Antibody substitutions against a DUF1737 domain-containing protein

The target is a DUF1737 domain-containing protein from Histidinibacterium aquaticum, possibly one domain of it: MRETPMSRIAEYKVLRTFYASNNTDGQHDRLSKQVNDYIDAGWQPFGALSLAVAGDVVVVTQPIVRYEP

The starting design is an antibody Fv: VH: QVQLQQSGPGLVKPSQTLSLTCGISGDSVTNTDLFWNWLRQSPSRGLEWLGRTDYYKRWLNDYAVSMKSRITINPDTSRNQFSLQLNSVTPEDTAVYYCARAKYKRGHPGYSRIDVWGRGTLVTVSS VL: QSVLTQPPSASGTPGQRVTISCSGSSSNIGAFDVNWYQQVPGKPPKLLIYYDDKRPSGVSDRFSGSKSGTSASLAISGLQSEDEADYYCEAWDEFFLQAVFGGGTKLTVL

Predicted starting complex, target first:
Amino acid sequence: MRETPMSRIAEYKVLRTFYASNNTDGQHDRLSKQVNDYIDAGWQPFGALSLAVAGDVVVVTQPIVRYEP
Amino acid sequence: QVQLQQSGPGLVKPSQTLSLTCGISGDSVTNTDLFWNWLRQSPSRGLEWLGRTDYYKRWLNDYAVSMKSRITINPDTSRNQFSLQLNSVTPEDTAVYYCARAKYKRGHPGYSRIDVWGRGTLVTVSS
Amino acid sequence: QSVLTQPPSASGTPGQRVTISCSGSSSNIGAFDVNWYQQVPGKPPKLLIYYDDKRPSGVSDRFSGSKSGTSASLAISGLQSEDEADYYCEAWDEFFLQAVFGGGTKLTVL
């Protein structure tokens, strides 16, 4: 049972980033910046990130939410 | 006012390296909310995005698929500029080359918009 | 050859409304915002519309943008002779990991 009685999810969004599978250095910093920019805009990460490889491309997703006031 | 000042040779021989530099006034190449782009334009290919560099804790690059094997974009923080090197040029690389600034969209999963363009440099690749 | 498809030309008479289409795919226009650029002959491109429908300061409200699905549209109302230019759409593509452009539309004011 959720503990937050006044907070409901107002909006749900999936952030994505993409990079080449043979060029991974520093790419998570770019996703971190994206997530931090959303945190500054009132969002929060929701759950763990997911990673998939499609050919030569790595796709990373991070769910984020914004709660009702 | 942000201005971009391009420099570099207008004539390059086939198989050589094309090198261009873009000086920045009114902004910093290390601004973490910006991307620094190179593009080119020719009658046969139209506008093409070549690549970009950006800074957040470290420098990162993105390059167009067609260019990845030949292109390098380098920042120079001491001179507040960024450069383009394109190796092994052919006459098909003849184009007007632009450097450009793009703003990063904060709080959105998409993106940048190119809001400042250099004047363009015609580079002819010919024997 | 361009990843985004635009008509090669468009025309109108002064005072009329003209639209320019830009067709893409789920990996670009379907996933990311569309920017539009105006290029007067002999000059570099200039940002005209960004993030689908927003105008930079200094751009007339005669210019408007919209997007539906994998297609975007630029509208120019109250057409004026100085609107004669080339117009390009642009979006990020998550498959190629790069910005992609339309082939451009040459607008003639008759």

The model cannot place this Fv on the target with confidence. All structures here are computed, and every verdict on binding comes from a predicted interface score, not a measurement. Each step modifies the parent, the best design so far. Binder residues are marked VH or VL and numbered sequentially along each chain; unmarked residues are the target's.

Step 1. VH G107F, H108N and I114L in CDR-H3 accompany VL E94D in CDR-L3, all at positions without reliable contacts. Predicted binding is about the same, and the parent stays. VH F107 lies against helical D37, Y38 and A41, its backbone hydrogen-bonding to Q34, and VL D94 meets F18. VH N108 grazes Q34, while VH L114 makes no lasting contact. These contacts do not explain the lack of gain.

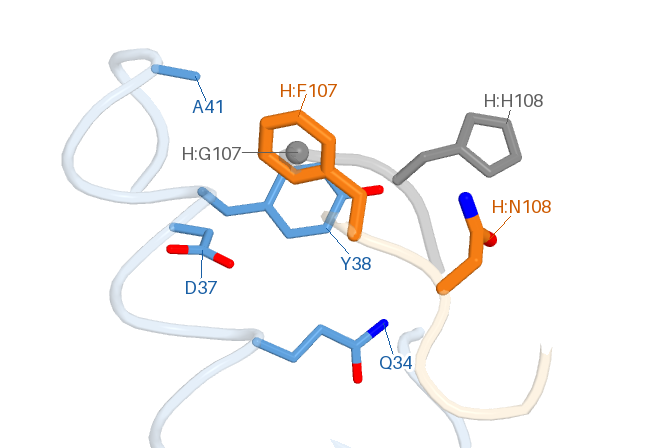
VH G107F and H108N near target Q34, D37, Y38 and A41, with old side chains gray, new ones orange and target residues blue. These views use one predicted model apiece and draw its polar contacts as dashes; the text counts only contacts that most of the models share.

Step 2. VH D33T removes a negative charge from CDR-H1, where no partner can yet be assigned. The score hardly moves, so the substitution is dropped. The placement remains too uncertain to interpret.

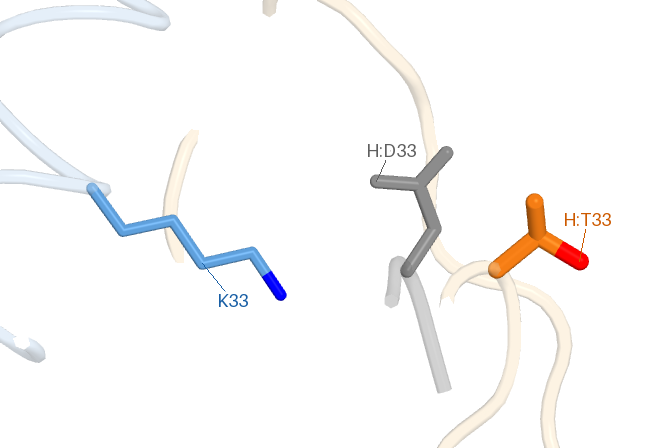
VH D33T with target K33.

Step 3. VH G110L adds a hydrophobic side chain to CDR-H3, at a glycine with no established contacts. The variant is expected to be a stronger binder and becomes the parent. The Fv now has a defined pose, with VH L110 against strand residues T17 and F18. Leucine probably anchors the loop by covering nonpolar surface that glycine cannot reach.

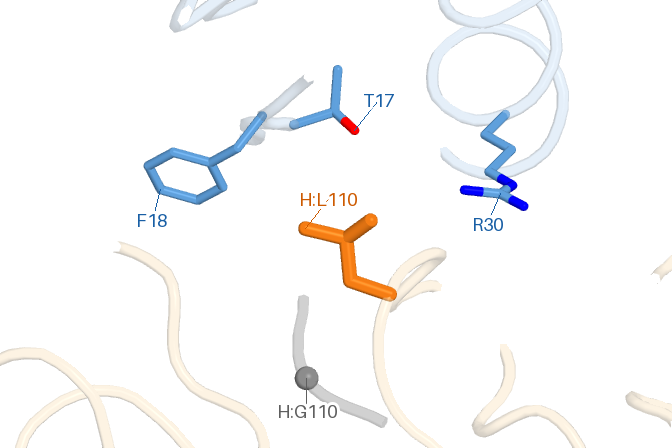
VH G110L with target T17, F18 and R30, the old binder laid onto the new pose.

Step 4. VH D54Y, Y56L and P109A are combined with VL F32S. In CDR-H2, VH D54 forms a salt bridge with R30 and VH Y56 rests on D29 and K33. VH P109 contacts R30 and Q34, and VL F32 brushes F18. The set is predicted to impair binding and is discarded. The pose becomes uncertain, plausibly because charge pairing and aromatic packing go together.

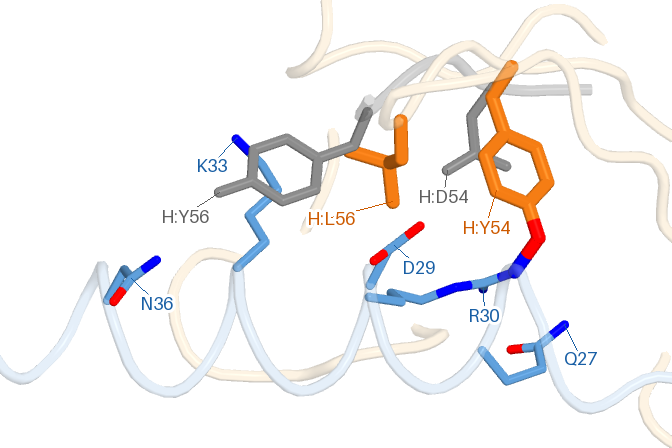
VH Y56L and D54Y with target Q27, D29, R30, K33 and N36.

Step 5. VH P109S alone replaces the proline lying against R30 and Q34. The variant scores level with the parent and is not kept. Serine retains that packing and hydrogen-bonds to T17, Q34 and the R16 backbone, while the VL A31 backbone also bonds to R16. The new bonds may only repay the cost of shedding water and losing proline's rigidity.

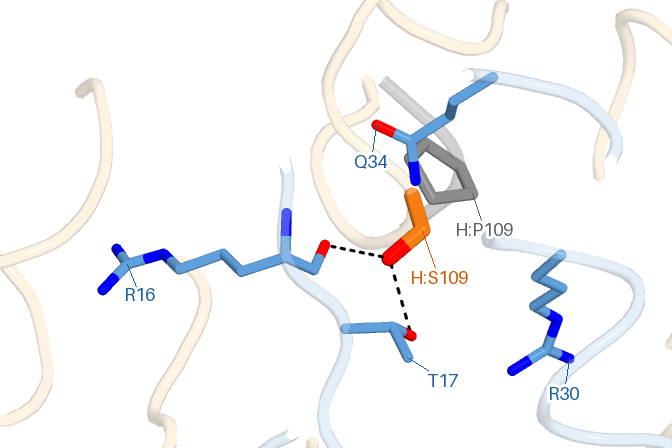
VH P109S with target R16, T17, R30 and Q34.

Step 6. VH D33N and R106A come with VL F95S and L97N. VH D33 pairs with K33, and VH R106 skims D37 and D40. VL F95 just reaches V57, whereas VL L97 sits on F18, Y19, A20 and V57. By the model, this variant is less likely to bind, and the parent stands. No dependable pose remains. Putting polar residues on a hydrophobic patch and losing a salt bridge could both contribute.

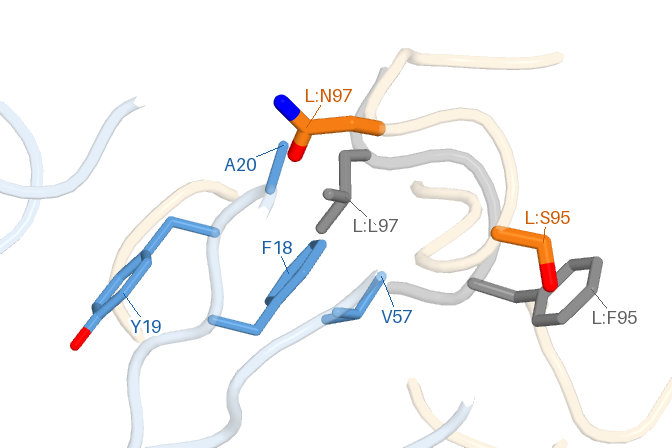
VL L97N and F95S with target F18, Y19, A20 and V57.

Step 7. The substitutions are VH Y56F, R106K, G107S and L110H. VH Y56 contacts D29 and K33, VH R106 lightly touches D37 and D40, the VH G107 backbone bonds to Q34 and D37, and VH L110 covers T17 and F18. The result is inferior by the score and is set aside. The model no longer settles on a placement. Given step 3, replacing the leucine with a more polar histidine is a likely cause, though it is not tested alone.

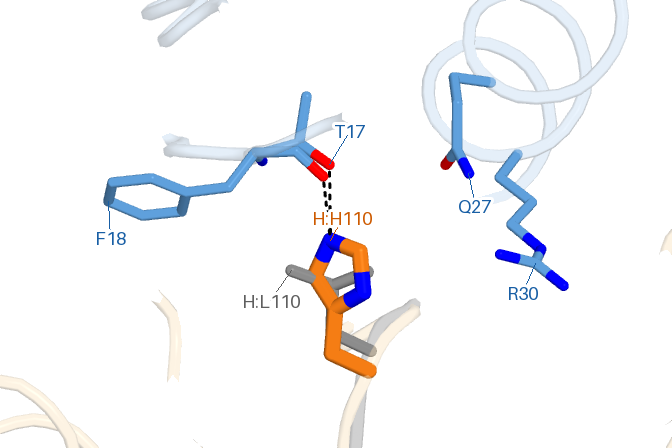
VH L110H with target T17, F18, Q27 and R30.

Step 8. VH R52Y, L60Y and R106Y introduce three tyrosines, alongside VH G107D. VH R52 sits near the like-charged R30, and VH L60 lies on G26 and R30; VH R106 and G107 meet the helix around D37 as before. A weaker binder is expected, so none is retained. The pose is again unresolved. The rings may crowd the interface, and an aspartate near D37 may be repelled.

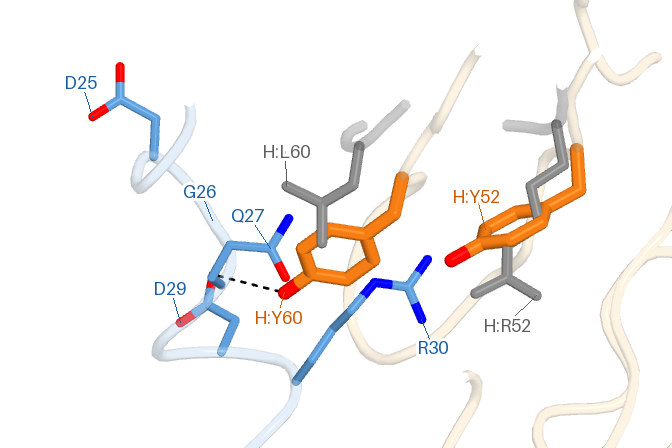
VH L60Y and R52Y with target D25, G26, Q27, D29 and R30.

Step 9. VH R52M, R58L, L60Q and R106L remove three arginines and a leucine. VH R58 bridges to both D25 and D29 and touches G26; the other three have the contacts described in step 8. These changes are predicted to impair binding, leaving the parent in place. The model cannot dock the variant reliably. Losing the two salt bridges may outweigh any relief of repulsion near R30.

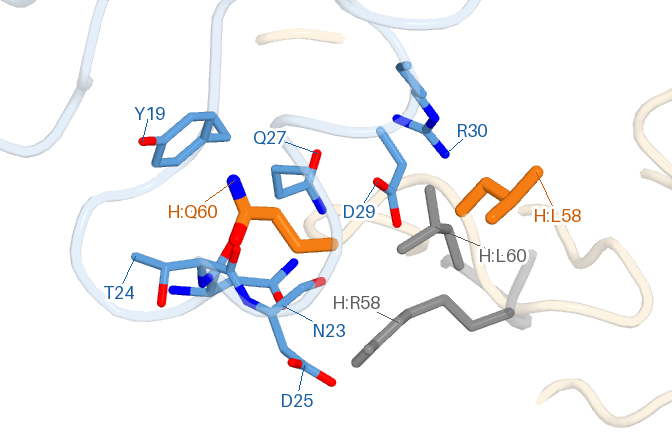
VH R58L and L60Q with target residues including D25, D29 and R30, the variant laid onto the parent's pose.

Step 10. VH G107Y is paired with VH P109S. The glycine bonds to Q34 and D37 through its backbone, and the proline contacts R30 and Q34. The pair is superior by the score and is carried forward. VH Y107 keeps both backbone bonds and lays its ring over D37, Y38 and A41, while VH S109 bonds to T17 and the R16 backbone. Since serine alone was neutral, the tyrosine probably supplies the gain, perhaps with its help. Phenylalanine made similar contacts without benefit in step 1, but with different companions and without VH L110.

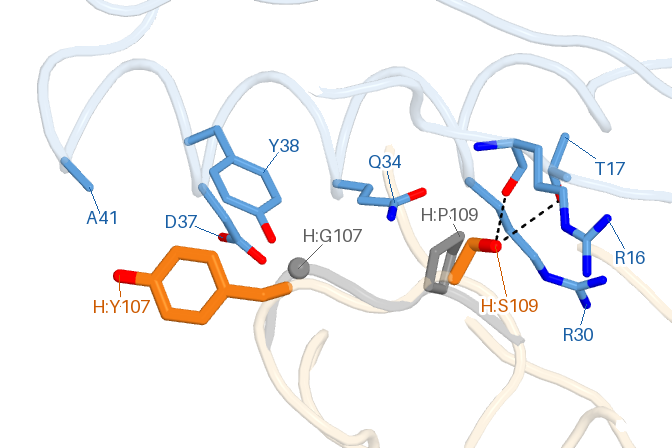
VH P109S and G107Y with target R16, T17, R30, Q34, D37, Y38 and A41.

Step 11. VH Y56V, N61D, R106K and Y107G are tried together. In this parent, VH Y56 also hydrogen-bonds to N36, VH N61 makes a backbone bond with N23, VH R106 forms a salt bridge with D37, and VH Y107 covers the helix. The model rates the variant less likely to bind, and it is dropped. The N36 and N23 bonds, the salt bridge and the ring's packing all disappear, although VH V56 still touches D29 and K33. The losses probably add up.

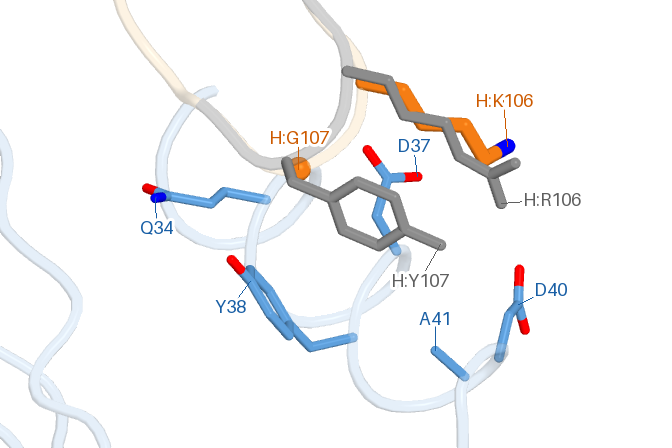
VH Y107G and R106K with target Q34, D37, Y38, D40 and A41.

Step 12. VH L60T and R113A join VL A31E and E94N. VH L60 rests on G26 and R30, VL E94 pairs with R16 and touches F18, and the other two have no persistent contact. Binding is predicted to improve, making this the parent. VH T60 keeps its packing and bonds to the G26 backbone, and framework VH D62 gains a bond to Q27. VL E31 in CDR-L1 takes over the R16 salt bridge, VL N94 stays on F18, and VH S109 loses its R16 bond. VH A113 makes no steady contact. The rearranged polar contacts may fit better, but no single substitution can be credited.

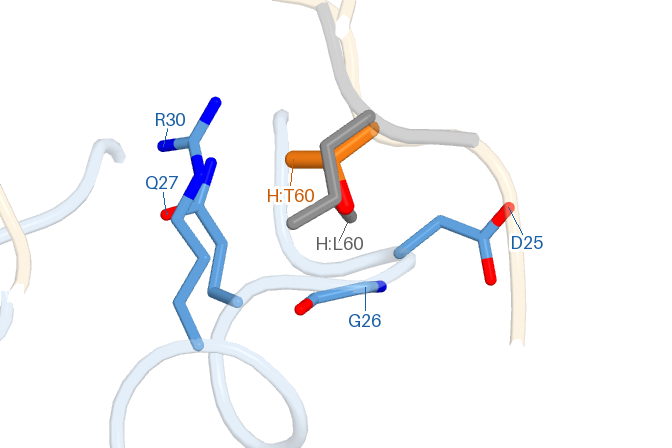
VH L60T with target D25, G26, Q27 and R30.

Step 13. VH Y104R changes a CDR-H3 tyrosine that leans on K33 and hydrogen-bonds to D37. The arginine variant is expected to be a stronger binder and is adopted. It still packs on K33 but now forms a salt bridge with D37, and VH T32 trades its backbone bond to K33 for another hydrogen bond to that residue. Attraction to D37 apparently outweighs the nearby positive charge of K33.

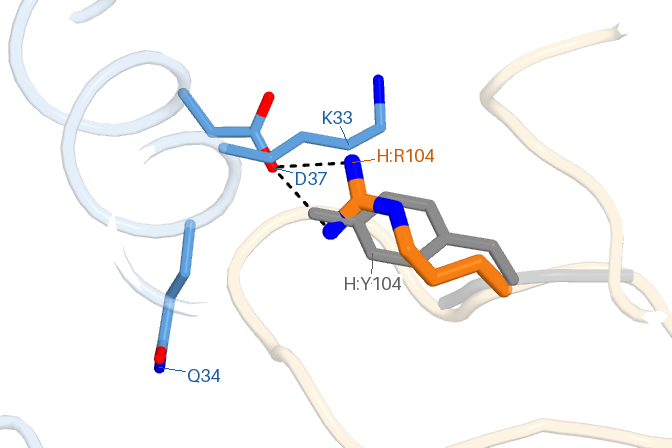
VH Y104R with target K33, Q34 and D37.

Step 14. VH K57V, N61R and K103P are made with VL N94T. VH K57 grazes D29, the VH N61 backbone bonds to N23, VH K103 has no regular partner, and VL N94 touches F18. By the score, the combination is superior, and it replaces the parent. VH V57 now packs against D29, and VL E31 against F18, while the other three substituted positions interact as before. Closer packing or a stiffer CDR-H3 from the proline may help, but the contacts do not settle which.

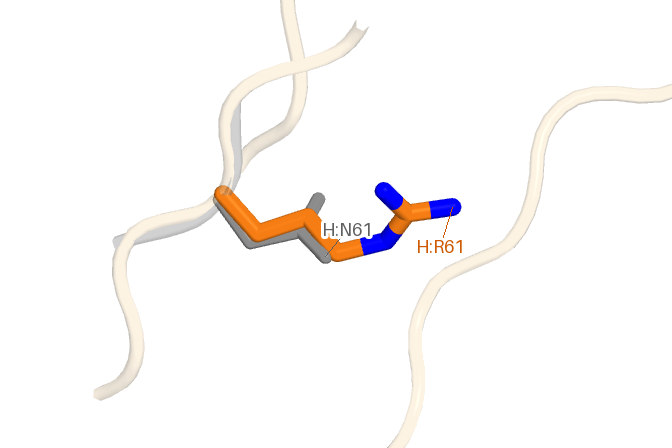
VH N61R, with no target residue close enough to be drawn.

Step 15. VL E31D shortens the side chain that pairs with R16 and lies on F18. Predicted binding is essentially unchanged, so glutamate stays. Aspartate preserves the salt bridge, although both it and VL F32 lose their packing on F18. Charge seems to matter more than length here.

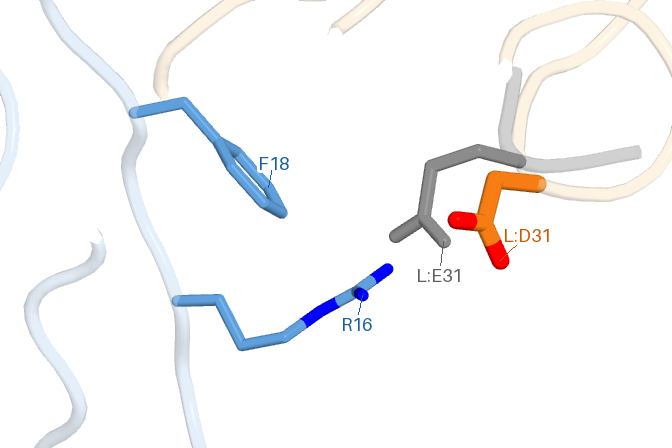
VL E31D with target R16 and F18.

The best design is that of step 14, with a confidently modelled interface and far better predicted binding than the start. It carries VH K57V, L60T, N61R, K103P, Y104R, G107Y, P109S, G110L and R113A, plus VL A31E and E94T.

Final sequence: VH: QVQLQQSGPGLVKPSQTLSLTCGISGDSVTNTDLFWNWLRQSPSRGLEWLGRTDYYVRWTRDYAVSMKSRITINPDTSRNQFSLQLNSVTPEDTAVYYCARAPRKRYHSLYSAIDVWGRGTLVTVSS VL: QSVLTQPPSASGTPGQRVTISCSGSSSNIGEFDVNWYQQVPGKPPKLLIYYDDKRPSGVSDRFSGSKSGTSASLAISGLQSEDEADYYCEAWDTFFLQAVFGGGTKLTVL

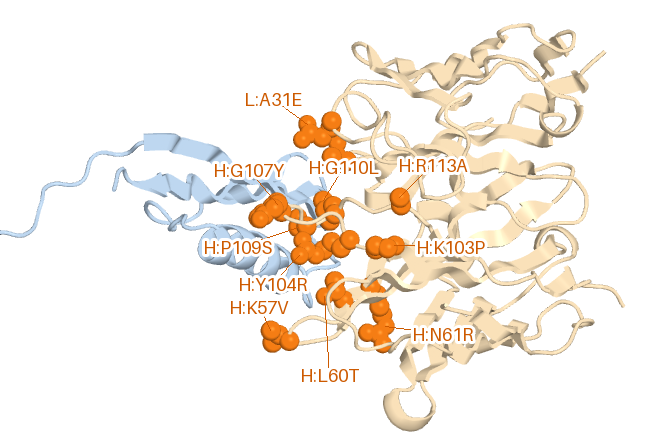
The final complex, with the target pale blue, the binder pale orange and side chains that differ from the start as orange spheres.

The predictions favor a binder that covers the target's strands with hydrophobic side chains and matches the charges along its helix. On the strands, VH L110 meets F18, VL L97 spans F18, Y19, A20 and V57, and an acidic residue at VL 31 pairs with R16. On the helix, the model favors tyrosine at VH 107 over D37, Y38 and A41, and arginine at VH 104 beside D37. Of these choices, VH L110 and R104 are the gains shown by single substitutions.

The favored design also sets VH D33 against K33, VH D54 and D62 against R30, and VH R58 against D25 and D29. VH Y56 packs on the helix and bonds to N36, while small hydroxyl side chains at VH 60 and 109 bond to G26 and T17.

The predictions argue against polar replacements for the two leucines, removing the paired charges, or shrinking the two tyrosines. Every variant that replaces VH R106 also scores worse. These warnings all come from combined substitutions, so the share of each remains uncertain.